Researcher: A lone phenylalanine sits among the leucines, methionines and glutamines of a helix in our target, the nucleoid-associated protein JO146_09160. The binder is a nanobody, numbered sequentially along its chain.

Target: MMNQAHLLAQFKKMQAEMQKAQEELANTVVSGTAAGGAVTVEVTCDQRVKRVHIGKDAVDPDDVETLEDLITVAVNDALGKANEASQKRMGSVTGGMKLPGLM

Starting nanobody: EVQLVESGGGLVQPGGSLRLSCAASGYTYSILNMGWYRQAPGKGREFVAAIFLNGIALYADSVKGRFTISRDNSKNTVYLQMNSLRAEDTAVYYCAAITMNIILRIYWGQGTQVTVSS

Folding the sequences together gives this model.
């Protein structure tokens, strides 16, 4: 059983490392694409959309539905990559720590 | 995903008491622990207290014996009872929650000002 001083030290270390990792992820950008780059979406690894880029040739005023589909694909691709990066980075924070309520 | 709203700050004389509240909303099932941090002007943010789901509470040495953290799980609310307040306790107090959904995250409230002045 870990005493309170040891538990406090472990908690403060984990919280500090979580804060650092979360700030790093908020400033780390990944890209998702659709149709070979016709639509590109940049998101931060804390899942905030930073930029959507639509190539001129992807715009057809008479077919908005295709563009909407491409944006959806690109957004989901970007979010998947952001989630993967976040899981990897945050996994390194929790390694070896035994704190109450931590899975 | 999780929003935190602090209340209960204010102006109080040395030796006085205040009770801070922090209400959590959103996807609160993911909350593993909640706590309080504070930041005085010109200083970094420092840990004050935290409480885990199993009721274990941790305190910074500077507040031990004067501050008590408690949790009302039915309202997703955490409290910080601050007694025997000193001028050095003057700071913006921030509520924090550590959550686990897919990944670990920390969420912050906007802060509530506590001022202890004679």
């Amino acid at each position: 059983m870990m005493n309170q001083a040891h538990l406090l030290a472990q908690f403060k270390k984990m919280q500090a490392e979580m804060q650092k990792a979360q700030e790093e992820l908020a400033n780390t950008v990944v890209s998702g694409t659709a149709a070979g780059g016709a639509v590109t979406v940049e998101v931060t690894c804390d899942q905030r959309v930073k930029r959507v880029h639509i190539g001129k040739d992807a715009v057809d005023p008479d077919d908005v539905e295709t563009l909407e589909d491409l944006i959806t694909v690109a957004v989901n691709d970007a979010l998947g990559k952001a989630n993967e990066a976040s899981q990897k980075r945050m996994g390194s924070v929790t390694g070896g720590m035994k704190l109450p309520g931590l899975m | 995903e999780v929003q935190l709203v602090e209340s209960g700050g204010g102006l109080v004389q040395p030796g006085g008491s205040l009770r801070l509240s922090c209400a959590a909303s959103g996807y609160t099932y993911s909350i593993l622990n909640m706590g309080w941090y504070r930041q005085a002007p010109g200083k970094g943010r420092e840990f004050v207290a935290a409480i885990f789901l199993n009721g274990i509470a941790l305190y910074a040495d500077s507040v031990k014996g004067r501050f008590t953290i408690s949790r009302d799980n039915s309202k997703n609310t955490v409290y910080l009872q601050m007694n025997s307040l000193r001028a050095e306790d003057t700071a913006v107090y921030y509520c924090a929650a550590i959550t686990m959904n897919i990944i670990l995250r920390i969420y912050w409230g906007q802060g509530t000002q506590v001022t202890v002045s004679s």

Modeller: That residue is the target's Phe11. Every mutation is in the binder, and the parent sequence means the best design so far. All structures and binding outcomes here are computational estimates, and none has been measured.

Researcher: Phe52 to Asn and Asn54 to Thr, in CDR2: keep or toss?

Modeller: Toss; predicted binding worsens. Phe52 lies against the target's Phe11, while Asn54 only grazes its Pro100. The variant has no reliable placement, plausibly because a small amide cannot replace ring-to-ring packing.

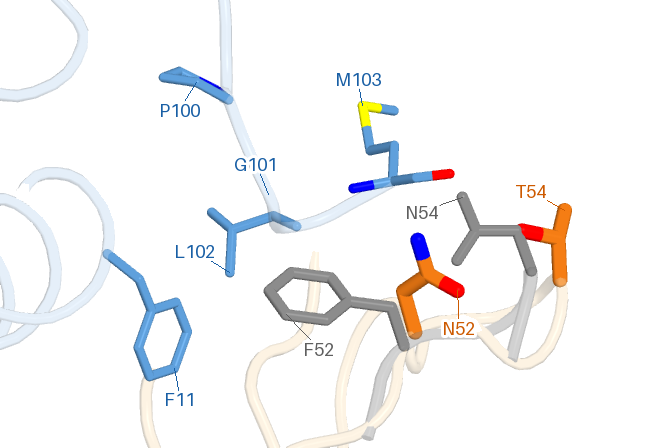
Phe52 to Asn and Asn54 to Thr, with old side chains gray, new ones orange, and target residues, including Phe11 and Pro100, blue. Only one of the repeated predictions is pictured each time, with dashes for its possible hydrogen bonds; the discussion ignores those that don't recur across predictions.

Researcher: How does Ile56 to Val, Ile98 to Asp and Ile106 to Gly compare with the parent sequence?

Modeller: Its predicted affinity falls short, and its position is uncertain. Ile56 meets the target's Pro100; in CDR3, Ile98 covers Phe11 and Met18, and Ile106 covers Gln15 and Met18. Adding charge and removing a side chain probably both spoil this greasy patch.

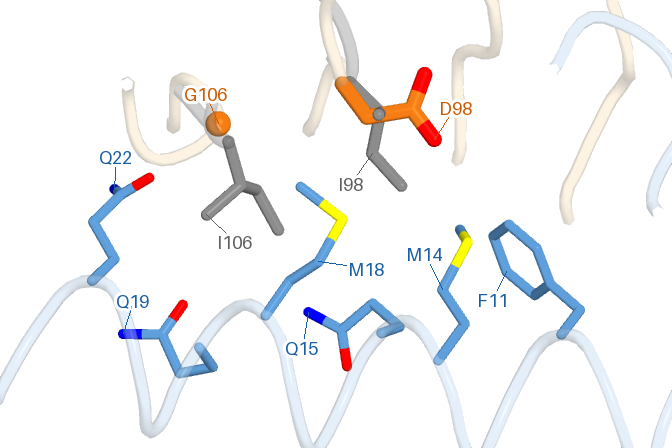
Ile98 to Asp and Ile106 to Gly, overlaid on the earlier pose near target Phe11, Gln15 and Met18.

Researcher: True or false: Ala50 to Val, Ile103 to Thr and Leu104 to Lys weaken binding.

Modeller: True, as predicted, and no convincing complex emerges. Ala50 touches the target's Phe11, Ile103 its Ser86 and Gln87, and Leu104 its Met18, Met90 and Thr94. Lysine's charge between methionines is one suspect.

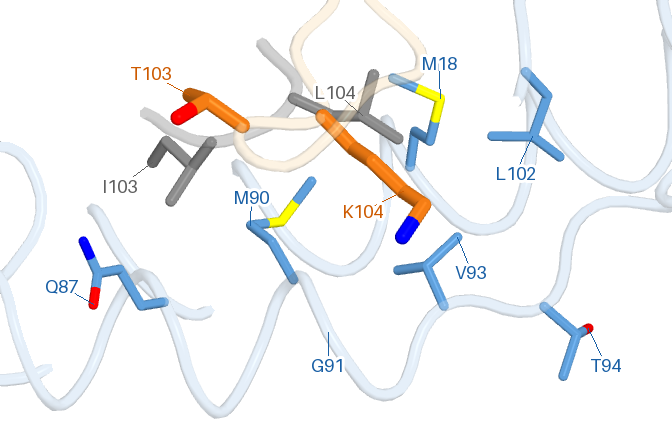
Leu104 to Lys and Ile103 to Thr near target Met18, Gln87, Met90 and Thr94.

Researcher: What are Phe52 to Gly, Ile98 to Gly and Leu104 to Phe likely to do?

Modeller: Likely diminish binding greatly. The glycines remove two side chains enclosing the target's Phe11, and a ring by its Met90 evidently does not compensate. No dependable pose remains.

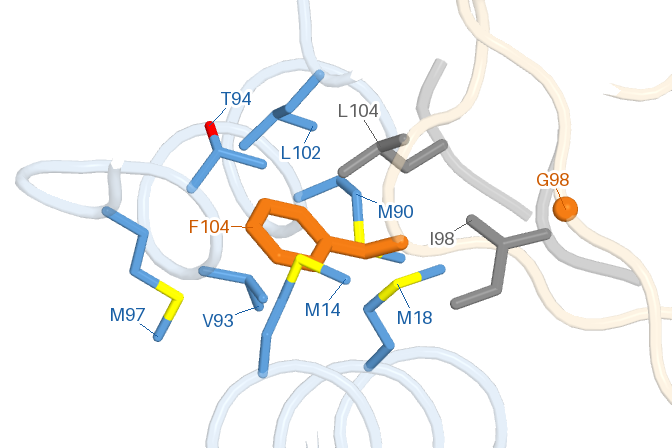
Leu104 to Phe and Ile98 to Gly, overlaid on the earlier pose near target Met18, Met90 and Thr94.

Researcher: How does Ala57 to Thr with Ile102 to Gln stack up?

Modeller: Ahead in predicted binding, so both carry forward. In CDR2, Ala57 only brushes the target's Gln4, whereas Thr57 hydrogen-bonds to it through the backbone. Gln102 trades isoleucine's packing on the target's Gln87 for light contact with Asn83 and Gln87, polar neighbours that may suit an amide.

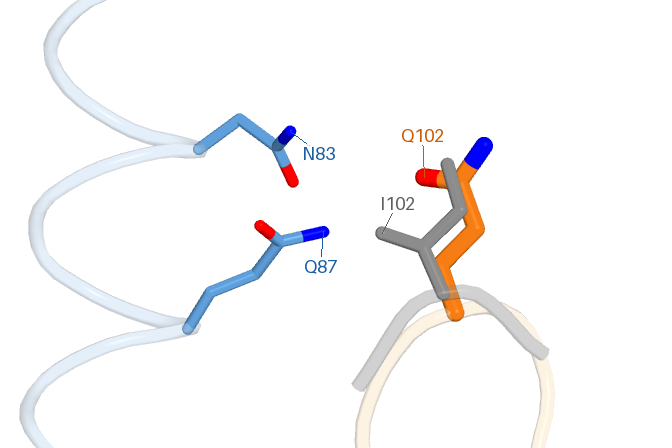
Ile102 to Gln beside target Asn83 and Gln87.

Researcher: Is Leu53 to Arg, Leu104 to Met and Ile106 to Leu an upgrade?

Modeller: Yes, a predicted upgrade, and the new parent sequence. Position 53 makes no lasting contact either way. Met104 keeps the target's Thr94 but loses Met18, while Leu106 preserves packing on Gln15, Met18 and Gln19 and a backbone hydrogen bond to Gln22. These contacts leave the gain unexplained.

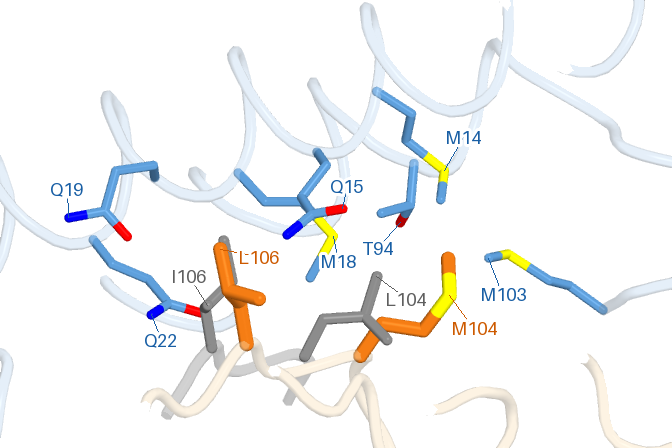
Ile106 to Leu and Leu104 to Met near target Gln15, Met18, Gln22 and Thr94.

Researcher: Phe52 to Leu, Arg105 to Asn and Leu106 to Tyr: keep or toss?

Modeller: Toss; predicted binding worsens sharply, with no trustworthy pose. Arg105 only skims the target's Met18 and Gln22, so the likelier causes are losing the ring beside Phe11 and crowding the helix with tyrosine.

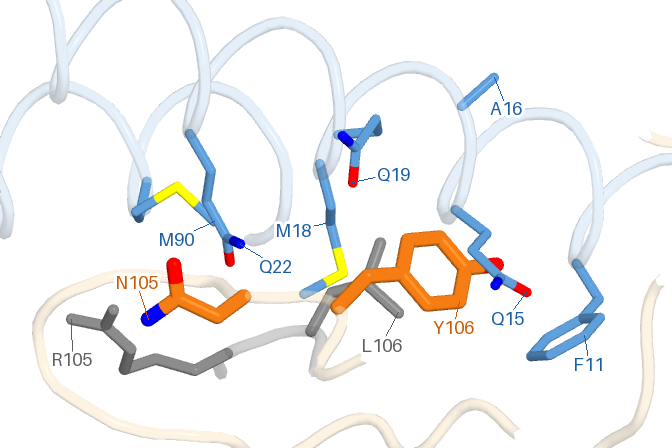
Leu106 to Tyr and Arg105 to Asn, overlaid on the earlier pose near target Gln15, Met18 and Gln22.

Researcher: How does the variant with Asn101 to His and Ile103 to Tyr compare?

Modeller: It outperforms the parent sequence in predicted affinity and replaces it. Neither residue at 101 holds a steady contact. Tyr103 adds the target's Ser86 to isoleucine's Gln87 and Met90, and the binder's Gln102 gains a hydrogen bond to Asn83. A broad ring may cover this helix better.

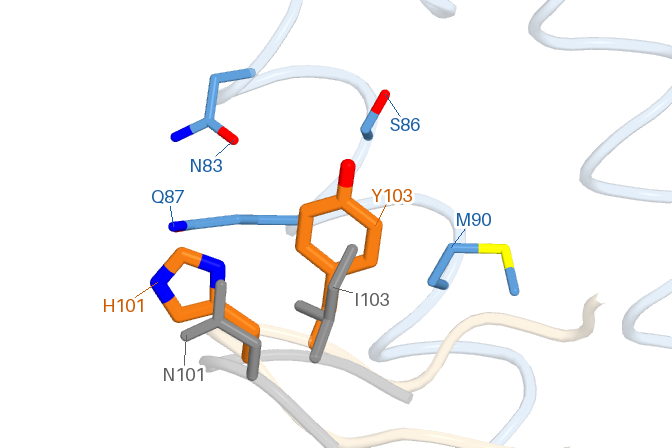
Ile103 to Tyr and Asn101 to His near target Ser86, Gln87 and Met90.

Researcher: True or false: with Leu58 to Val and Ala96 to Glu, the nanobody binds less well.

Modeller: True in the prediction. Leu58 in CDR2 spans the target's Leu7, Leu8 and Phe11; valine reaches only Gln4 and Leu7, apparently too short. Glu96, like the alanine, just grazes Gln15, and now brings charge near Phe11.

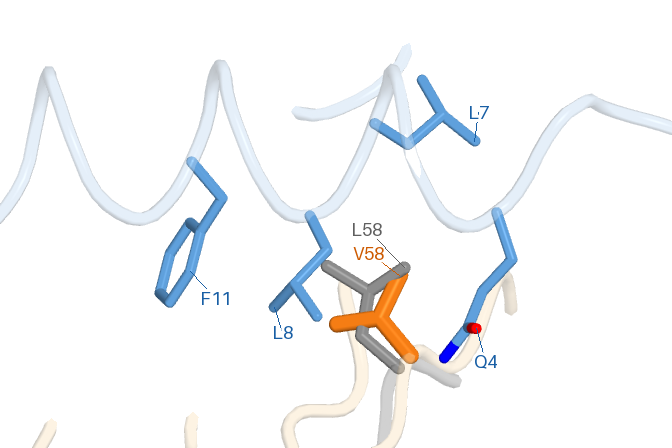
Leu58 to Val near target Gln4, Leu7, Leu8 and Phe11.

Researcher: What should Ile56 to Thr and Met104 to Leu do to binding?

Modeller: Likely nothing, so the parent sequence stays. Thr56 still rests on the target's Pro100. Leu104 keeps Thr94 and exchanges the target's tail residues Leu102 and Met103 for Met18, perhaps an even hydrophobic trade. The binder's Gln102 loses its hydrogen bond.

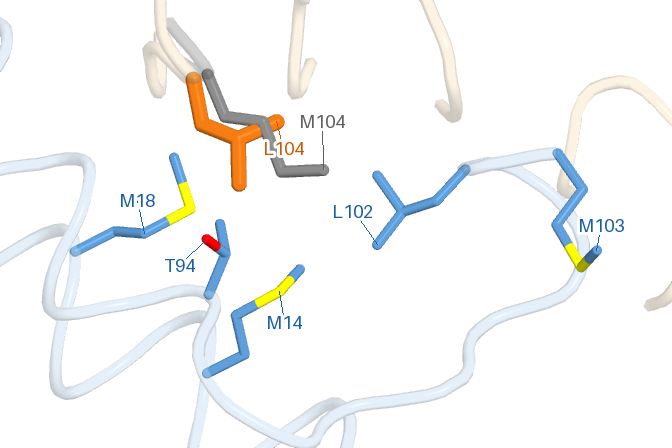
Met104 to Leu near target Met18, Thr94, Leu102 and Met103.

Researcher: Where does Ile56 to Thr, Gln102 to Gly and Met104 to Leu stand?

Modeller: Roughly level in predicted binding, and not adopted. Leu104 makes the same trade, while Thr56 leaves the target's Pro100 to brush Gln4 and Leu7. Gly102 has no bond to Asn83 and hardly meets Gln87. Only that mutation differs from the previous round, suggesting the glutamine is dispensable in this setting.

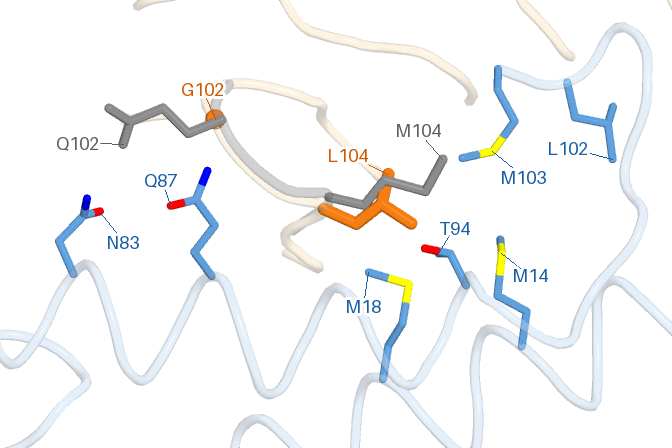
Met104 to Leu and Gln102 to Gly near target Met18, Asn83, Gln87 and Thr94.

Researcher: Is Leu58 to Lys, Tyr103 to Ile and Arg105 to Lys an upgrade?

Modeller: No, a steep predicted downgrade, without a settled pose. Ile103 has served in earlier parent sequences and position 105 keeps its charge, so suspicion falls on Lys58, a charge where leucine meets the target's Leu7, Leu8 and Phe11.

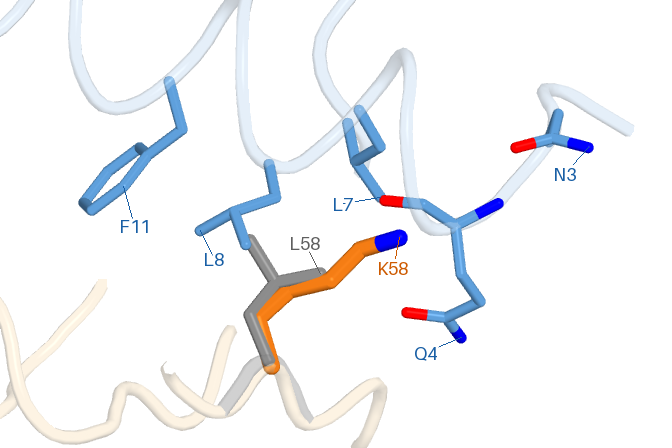
Leu58 to Lys, overlaid on the earlier pose near target Leu7, Leu8 and Phe11.

Researcher: Ala50 to Val, Phe52 to Trp and Tyr103 to Glu: keep or toss?

Modeller: Toss; modelled binding worsens. Val50 and Trp52 still touch the target's Phe11, but the binder's Asn33 and Leu58 no longer do, which suggests crowding. Glu103 retains tyrosine's packing and adds hydrogen bonds to the target's Ser86 and Gln87 backbone, without rescuing the variant.

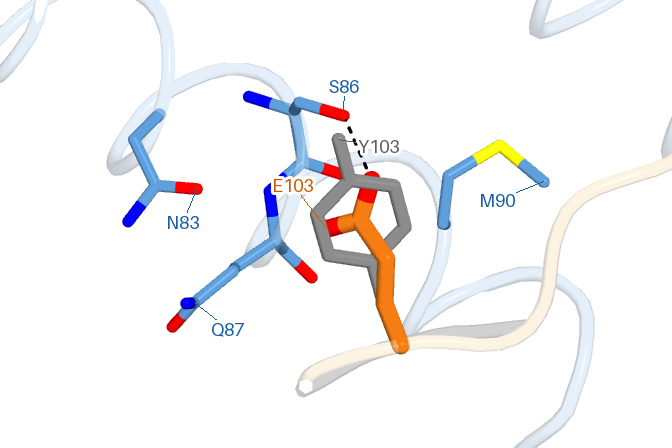
Tyr103 to Glu beside target Ser86, Gln87 and Met90.

Researcher: How does Tyr103 to Asp with Leu106 to Phe compare?

Modeller: It falls far short in predicted affinity. Asp103 hydrogen-bonds to the target's Ser86 but stops packing against it. Phe106 keeps Gln15 and the backbone bond to Gln22 yet loses Gln19. The binder's Gln102 and Trp108 also lose hydrogen bonds, so the ring may be disturbing the fit.

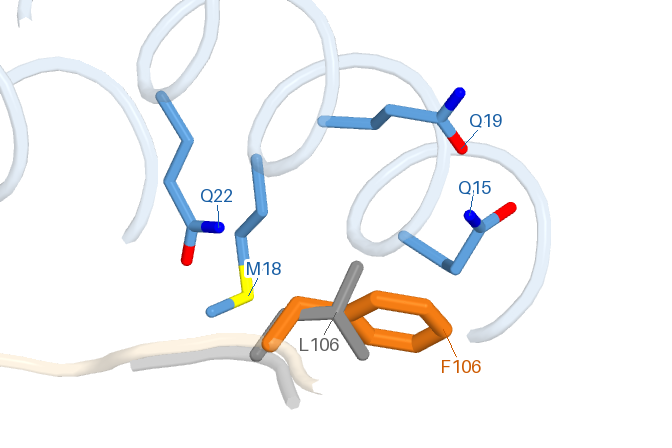
Leu106 to Phe near target Gln15, Met18, Gln19 and Gln22.

Researcher: True or false: Leu32 to Tyr, Gln102 to Asn and Arg105 to Val reduce affinity.

Modeller: True; predicted affinity is much lower, and the binder shifts. In CDR1, Tyr32 loses leucine's contact with the target's Leu102. Asn102 moves from Asn83 and Gln87 to Met18, and Val105 merely brushes Gln15. The binder's Asn33 and Ala50 leave Phe11, a loss that new contacts with the target's tail apparently cannot offset.

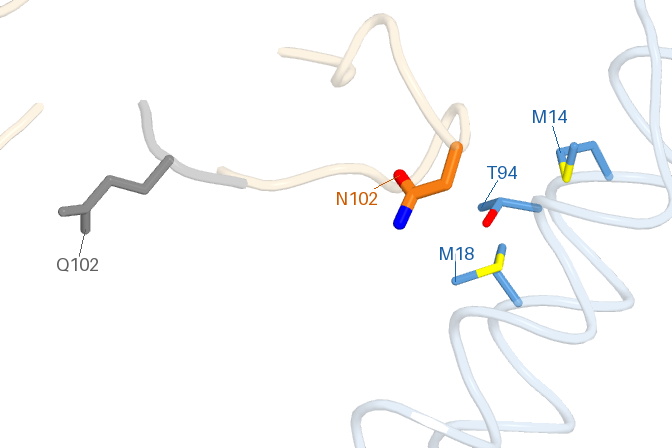
Gln102 to Asn near target Met14, Met18 and Thr94, with the old binder overlaid on the new pose.

Researcher: What are Ile56 to Val, Ala96 to Asn and Tyr103 to Phe likely to do?

Modeller: Likely enhance binding, and all three carry forward. Val56 contacts the target's Leu102 instead of Pro100. Asn96 hydrogen-bonds to Gln15, which alanine only grazes, and the binder's Asn54 bonds to the Gly101 backbone. Phe103 keeps tyrosine's packing partners, so the hydroxyl seems unnecessary. No single mutation can take the credit.

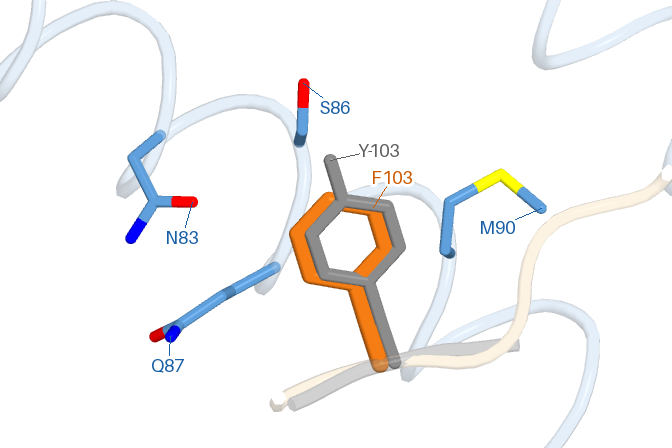
Tyr103 to Phe beside target Ser86, Gln87 and Met90.

Researcher: How does Asn33 to Trp with Phe52 to Leu stack up?

Modeller: Far behind in predicted binding. In CDR1, Trp33 extends asparagine's contact with the target's Phe11 to Met14, Leu99 and Leu102. But Leu52 abandons Phe11, Leu102 and Met103, and the binder's Leu32, Asn54 and Val56 lose interactions with the tail. The added bulk seems to displace useful packing.

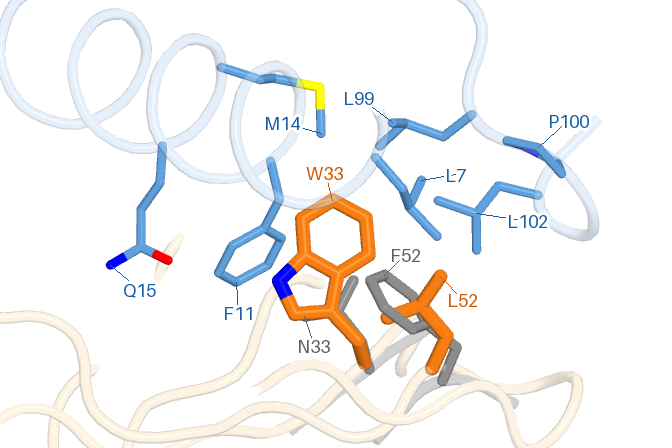
Asn33 to Trp and Phe52 to Leu near target Phe11, Met14 and Leu102.

Researcher: Is Val56 to Ser, Met104 to Ile and Leu106 to Trp an upgrade?

Modeller: No, a large predicted downgrade, with no credible pose. Serine offers the target's Leu102 less hydrophobic surface, isoleucine branches where methionine reaches Thr94 and Met103, and tryptophan may be too big against Gln15, Met18 and Gln19. Any could contribute.

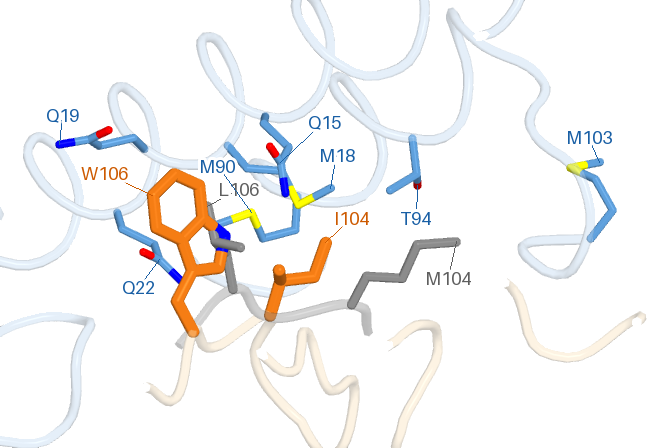
Leu106 to Trp and Met104 to Ile near target Gln15, Met18, Thr94 and Met103.

Researcher: Phe52 to Glu, Ile98 to Tyr and Arg105 to Asn: keep or toss?

Modeller: Toss; predicted binding worsens greatly, and placement is unreliable. Arg105 contributes little contact, but glutamate puts charge beside the target's Phe11, and tyrosine probably overfills isoleucine's space against Phe11, Gln15 and Met18.

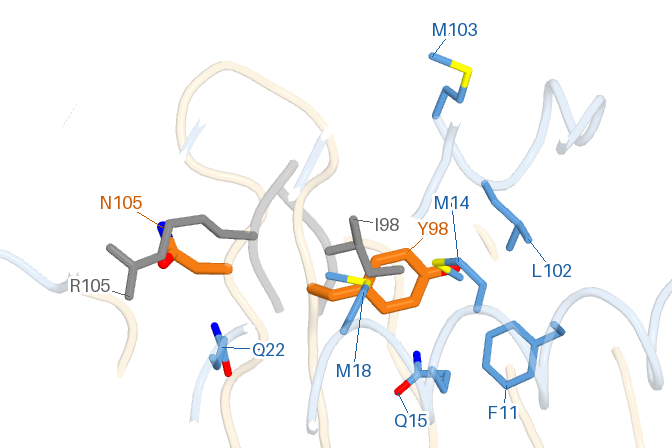
Ile98 to Tyr and Arg105 to Asn near target Phe11, Gln15, Met18 and Gln22.

Researcher: Which design is best overall?

Modeller: The last parent sequence, carrying Arg53, Val56, Thr57, Asn96, His101, Gln102, Phe103, Met104 and Leu106. Its interface is confidently modelled, and its predicted binding is far better than the starting design's.

Final nanobody: EVQLVESGGGLVQPGGSLRLSCAASGYTYSILNMGWYRQAPGKGREFVAAIFRNGVTLYADSVKGRFTISRDNSKNTVYLQMNSLRAEDTAVYYCNAITMHQFMRLYWGQGTQVTVSS

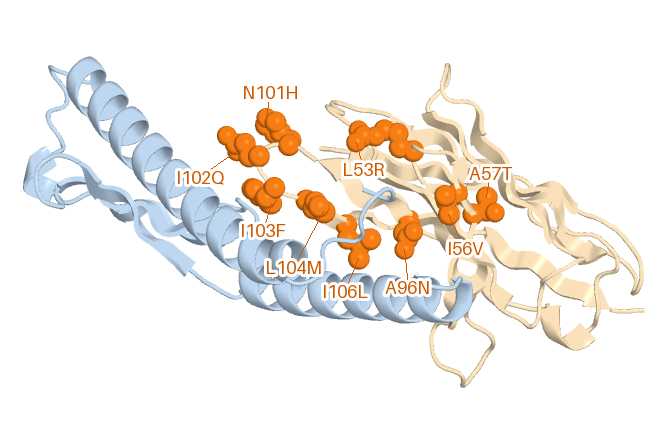
The final complex, with the target pale blue, the binder pale orange and side chains that differ from the start as orange spheres.

Researcher: What does this target want from a binder?

Modeller: The predictions favor a snug, mostly hydrophobic enclosure for the target's Phe11, built from the binder's Asn33, Phe47, Ala50, Phe52, Leu58 and Ile98. Further along that helix they favor leucine or isoleucine at binder position 106, with Tyr37 and Asn96 hydrogen-bonding to the target's Gln15, and Trp108 to its Gln19. An aromatic ring at binder position 103 suits the target's Ser86, Gln87 and Met90, and methionine or leucine at 104 suits its Thr94.

They disfavor charge or lost packing around Phe11, rings at binder position 106, acids at 103, and replacing Phe52. Because the mutations come in groups, these are inferences from combinations, and extra contacts at one residue do not guarantee better predicted binding.